The target is an F5/8 type C domain-containing protein from an unclassified Bacteroidota bacterium. The site is made almost entirely of loops, and the binder is a 114-residue nanobody.

Target sequence: MAVLISSCGNEKKDENKTDKDTTKTEKPKKEVKKDEAASMDKEFKADKNGQWAIAAEASSSYAGKATGKTASWSADQMIGAPDVDKYGDNGKAWASAEQDLGNEWVMLSYEKPVYATEVRIRMTYNPGAVARIELRDVNGKIIEVYNAKDTKKYNGKIAWFVTTFEKTKTLVKDVKITLDSKGVSGWNEIDAVQLVGTAE

Starting nanobody: QVQLVESGGGLVQAGGSLRLSCAASGSTFSDAVVGWYRQAPGKQRELVAAINYRGYTNYADSVKGRFTLSRDNAKNTVYLQMNSLKPEDTAVYYCNVQDYGDYWGQGTQVTVSS

Structure prediction before any mutation:
């Protein structure tokens, strides 16, 4: 099950354990204008089981042959932790050479092979195009962990696309993401991809 | 290497038009991402418009529909046509060329009076 419930994020069911009849008030919640992506940024950056990519490739890039973190819109913009600070077209994110062409893909590589449990994709412009996520283990085996149409509504904000799955049986070190760029108008931009897992 | 000369800036009334030019010398302009950035006093430099090696343009949301980026590869020149100018467009405009390196012009001032 790869689709994240992005509206609230991990609100648990009310079925896990009933408490006694108490009148305790929930502590005040600063909910009025909560930036869900900013909260998730903080959580994910602190996650010691999360890795940020050390290398990236793409089917195409707006940057053409230019590479490196200084090359606006290059695949290398997906290396490392998030650095796009607000929603919109931003050269610190990867963009394809053409908008809305159809299938585009990106490939992220990681320093430490892990038994993976989660992939987190930070979509910084025109989110909703993620169509397939595949892992590649150290022996070259492909493990598909997401293949569906994203039907979630996005409100012009940076969003995390989070896919959680059963821990892989083998160590993985690469993540390939396929985008349906024709299905979501405009450039579909990504600035970071986190691989979550453990060495054991 | 690549040398960039901007021109076409100046003072204009709100609602008016200007055309900026950036002429490049030294390298294969047609393989680069070329564009314009602007910086108002006390603000960060921001993207205005870019055109990539395949001819696809992108624009900042604040200028869409008012500004048009074009290139003339024969003259190694990129143009920014700025229409319906607003005081908020007042800034120094910098030409940028990105291929194997990242090159910037010295900037040209655009001032839009109300």

Numbering runs sequentially along each chain, not by an antibody scheme. All structures and binding changes here are computed, and none is confirmed by measurement.

At the outset, the nanobody's CDR2 lies against target residues Y62, W73, A97, E98 and W187, while CDR3 reaches K65, A66, A71 and S72. Each candidate is built on the baseline, the best design so far, and compared with it.

## Candidate 1

Swapping N to K at position 58 in CDR2 and D to Y at position 99 in CDR3 improves predicted affinity. N58 hydrogen-bonds to target Y62 and D89. K58 trades those bonds for salt bridges with D89 and E189, and lies along Y62, W73 and W187. Lysine plausibly suits this mix of rings and acids, having a greasy stem and a charged tip. Binder N52 also gains a backbone hydrogen bond with Y62. Y99, like the aspartate, only grazes the target, but the swaps are not tested separately. Both enter the baseline.

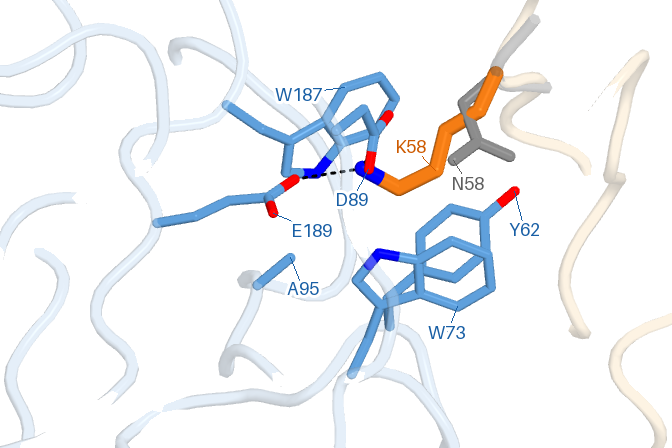
N to K at position 58 amid target Y62, W73, D89, W187 and E189, with the old side chain gray, the new one orange and target residues blue. Only one of the repeated predictions is pictured each time, with dashes for its possible hydrogen bonds; the description keeps to bonds found in a majority of the models.

## Candidate 2

With Y to F at position 53, Y to T at position 99 and Y to F at position 100, binding is likely much looser, and no reliable pose emerges. In the baseline, Y53 in CDR2 hydrogen-bonds to the backbone of target S61 and rests against G64, while Y99 and Y100 only brush K65. Losing the Y53 hydroxyl may matter, but no single swap can be blamed.

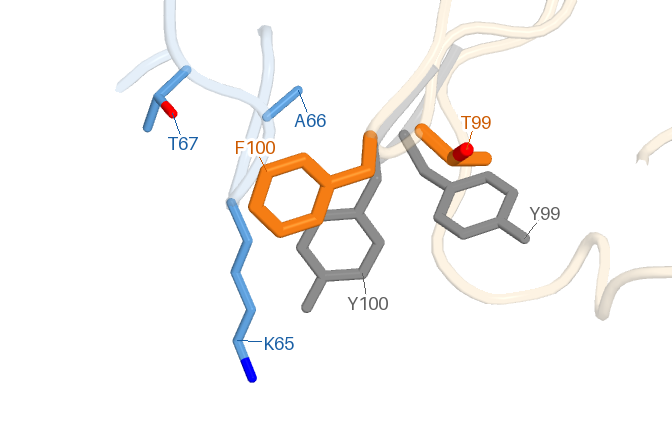
Y to T at position 99 and Y to F at position 100, overlaid on the baseline pose near target K65, A66 and T67.

## Candidate 3

The R to H mutant at position 54 should bind far less avidly. In this baseline, R54 of CDR2 leans on target A97, whereas histidine touches E98 and hydrogen-bonds to it. Those contacts don't explain the drop. Possibly a short, mostly neutral ring complements this acidic edge less well than arginine.

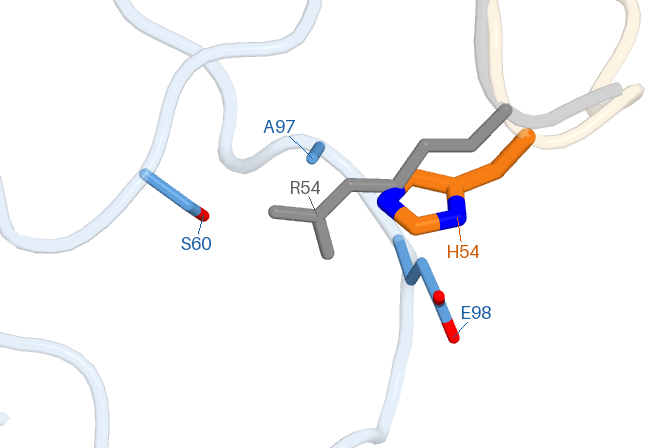
R to H at position 54, beside target A97 and E98.

## Candidate 4

Changing D to V at position 102 is predicted to improve affinity. This CDR3 aspartate hardly reaches target T70, while valine settles against both T70 and A71. Their methyl groups probably favor a small nonpolar neighbor over a carboxylate that prefers water. V102 is carried forward.

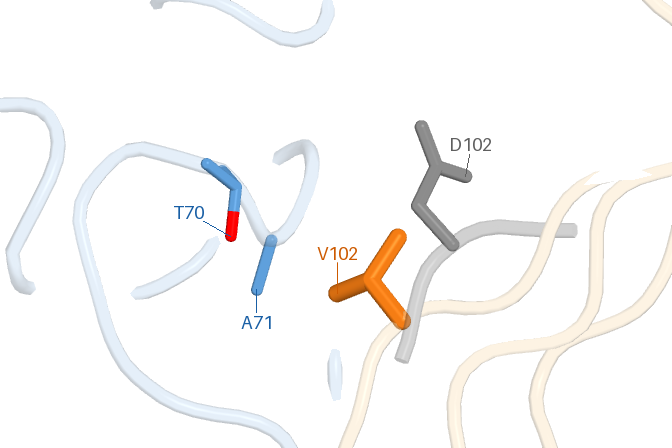
D to V at position 102, beside target T70 and A71.

## Candidate 5

A to W at position 50 and Y to M at position 56 likely make a much looser binder, with no dependable placement on the target. In the baseline, both CDR2 residues make backbone hydrogen bonds with target Y62. A50 sits against W73, and Y56 touches W187 and hydrogen-bonds to E98. Tryptophan may crowd the alanine's space and methionine cannot replace the hydroxyl, though their effects are inseparable here.

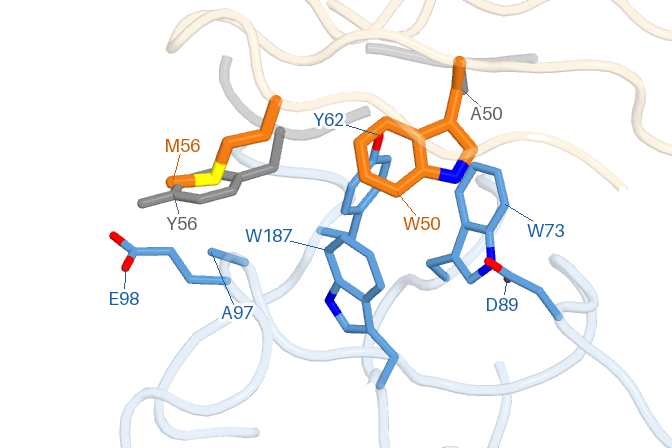
A to W at position 50 and Y to M at position 56, overlaid on the baseline pose near target Y62, W73, E98 and W187.

## Candidate 6

The mutant with A to S at position 50, Y to F at position 56 and K to Q at position 58 should bind far less avidly, and its pose is unresolved. It puts a polar group by target W73, removes the hydroxyl available to E98, and drops the charge that pairs with D89 and E189. Any of these could contribute.

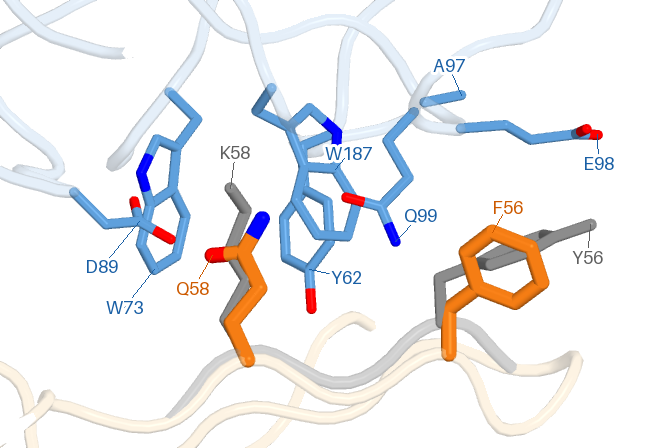
Y to F at position 56 and K to Q at position 58, overlaid on the baseline pose near target Y62, D89, E98 and W187.

## Candidate 7

Swapping Q to W at position 98 sharply weakens predicted affinity. This CDR3 glutamine fits against target A71 and S72 and hydrogen-bonds to the S72 backbone. Tryptophan yields no trustworthy pose, perhaps because its rigid bulk cannot reproduce that close polar fit.

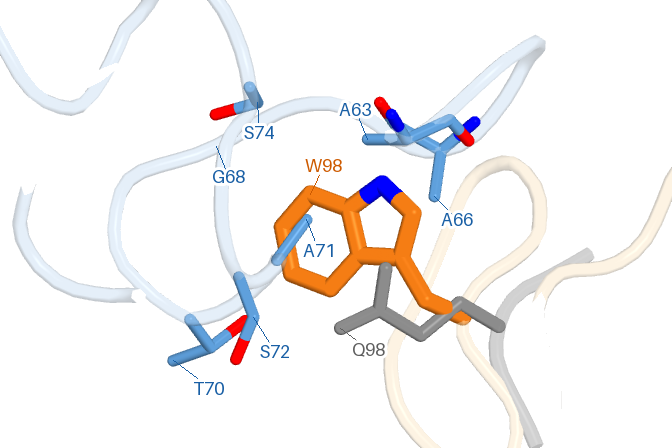
Q to W at position 98, overlaid on the baseline pose near target A66, A71 and S72.

## Candidate 8

With N to T at position 52, binding is likely much looser. N52 in CDR2 links two target loops: it lies against Y62, makes a backbone hydrogen bond with it, and bonds to the backbone of A97. Threonine gives no convincing pose, and its shorter, branched side chain may fail to span that gap.

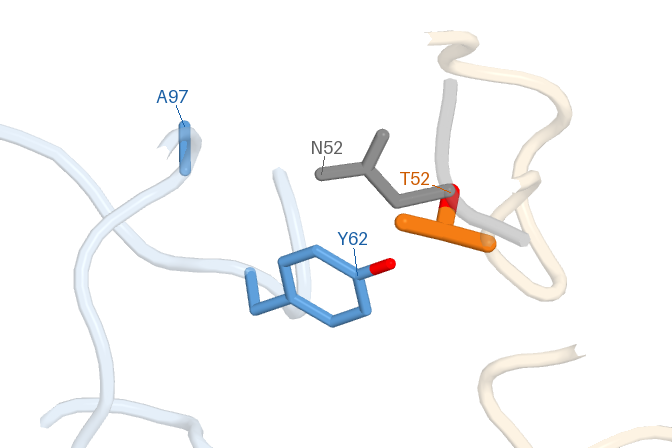
N to T at position 52, near target Y62 and A97.

## Candidate 9

The N to I mutant at position 52 should bind far less avidly, and it cannot be placed with confidence. Isoleucine is about asparagine's size but has no polar group for the target's A97 backbone, which suggests that filling the space is not enough.

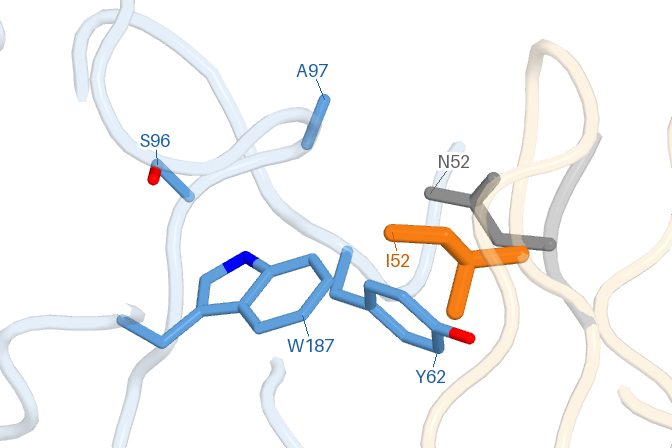
N to I at position 52, overlaid on the baseline pose near target Y62, A97 and W187.

## Candidate 10

Changing N to H at position 52 greatly weakens predicted affinity. Histidine keeps the contacts with target Y62 but loses the bond to A97, and neighboring binder Y53 lets go of S61, G64 and A97. The asparagine apparently helps seat the CDR2 tip.

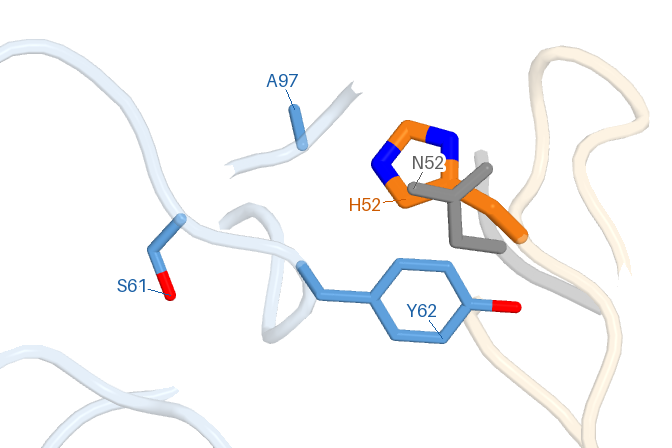
N to H at position 52, near target S61, Y62 and A97.

## Candidate 11

N to W at position 52 likely makes a much looser binder, with no credible pose. An indole is probably too large for the spot asparagine occupies between target Y62 and A97.

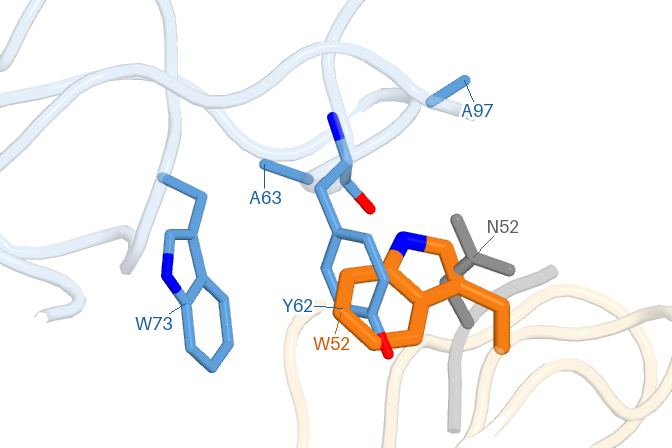
N to W at position 52, overlaid on the baseline pose near target Y62, A63, W73 and A97.

## Candidate 12

The N to S mutant at position 52 should bind less avidly, though the loss is milder than with the other replacements here. Serine retains the contacts with target Y62 but misses the A97 bond, and binder Y53 loses S61 and A97 while keeping G64. Serine seems small enough to fit but too short to bridge, and N52 stays.

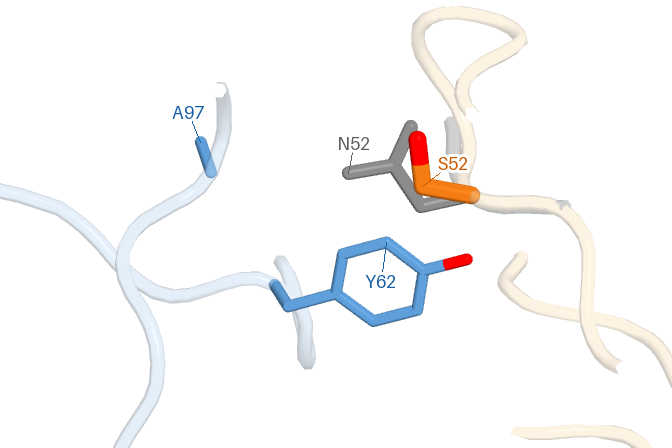
N to S at position 52, near target Y62 and A97.

## Candidate 13

Swapping Y to K at position 56 improves predicted affinity. Lysine preserves the backbone bond with target Y62 and the contact with W187, while a salt bridge replaces the hydrogen bond to E98. The ring is evidently dispensable when a charged tip can engage the acid. K56 joins the baseline.

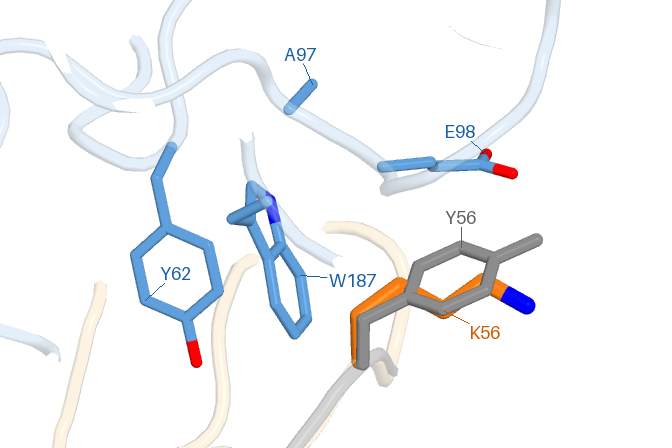
Y to K at position 56, among target Y62, A97, E98 and W187.

## Candidate 14

With V to P at position 34, T to I at position 57 and Y to D at position 100, binding is likely tighter. Position 34 in CDR1 has no lasting target contact either way, and position 57 in CDR2 still only skims Y62 and W187. D100 gives up the tyrosine's contact with target K65, but binder Y99 now rests against K65 and forms a backbone-to-backbone hydrogen bond with A66. The gain may come from CDR3 resettling, though which swap drives it is unknown. All three are kept.

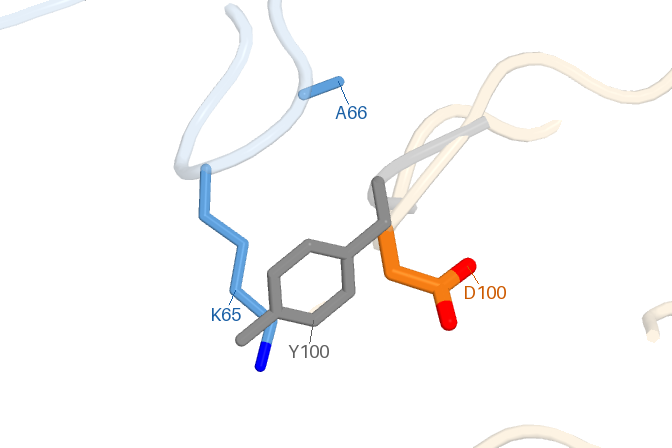
Y to D at position 100, near target K65 and A66.

## Candidate 15

The R to W mutant at position 54 should bind far less avidly. In this baseline R54 touches target A97 and E98 and forms a salt bridge with E98. Tryptophan keeps the touch without the bridge, while binder Y53 loses its bond to S61 and Y99 leaves K65. As with histidine, a ring seems a poor substitute for a flexible, positive side chain.

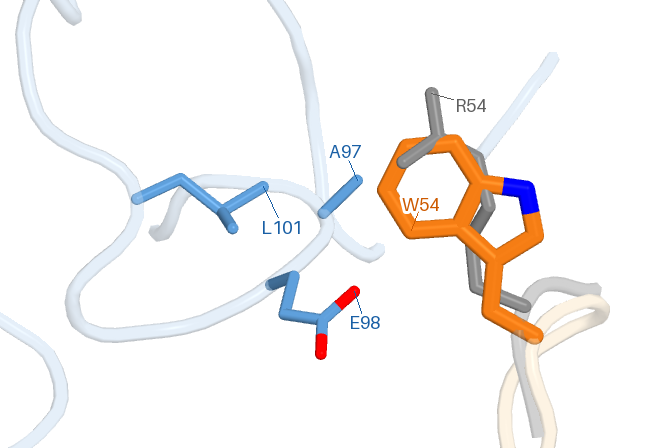
R to W at position 54, near target A97, E98 and L101.

## What the target wants

The best design is candidate 14, predicted to bind far better than the start and with a confidently modelled interface. It carries P34, K56, I57, K58, Y99, D100 and V102.

Final nanobody: QVQLVESGGGLVQAGGSLRLSCAASGSTFSDAVPGWYRQAPGKQRELVAAINYRGKIKYADSVKGRFTLSRDNAKNTVYLQMNSLKPEDTAVYYCNVQYDGVYWGQGTQVTVSS

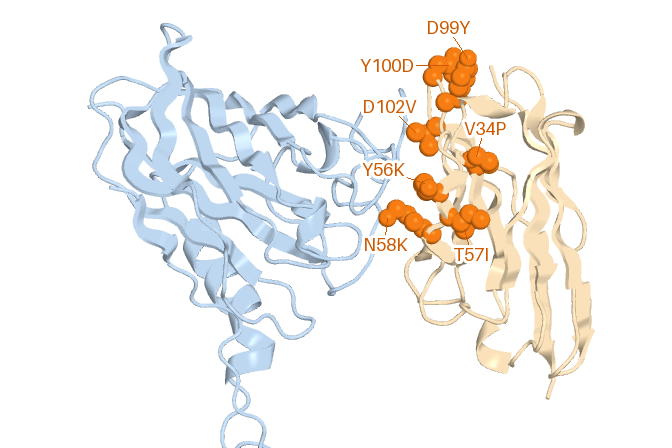
The final complex, with the target pale blue, the binder pale orange and side chains that differ from the start as orange spheres.

The predictions favor an interface carried by CDR2, with long, positive side chains facing the target's acids: binder R54 and K56 at E98, and K58 at D89 and E189. They favor asparagine at position 52, linking target Y62 and A97. Binder A50 and Y53 are worth retaining, although they are only changed alongside other residues.

In CDR3, the models favor glutamine at position 98 for the target's S72 backbone and a small hydrophobe at position 102 against T70 and A71. Binder Y99 contributes contacts with K65 and A66, while position 100 need not touch the target. Binder V33, Y37 and L47 complete the interface but are untested.

The predictions argue against rings at position 54, tryptophan at position 98, and every replacement tried at position 52.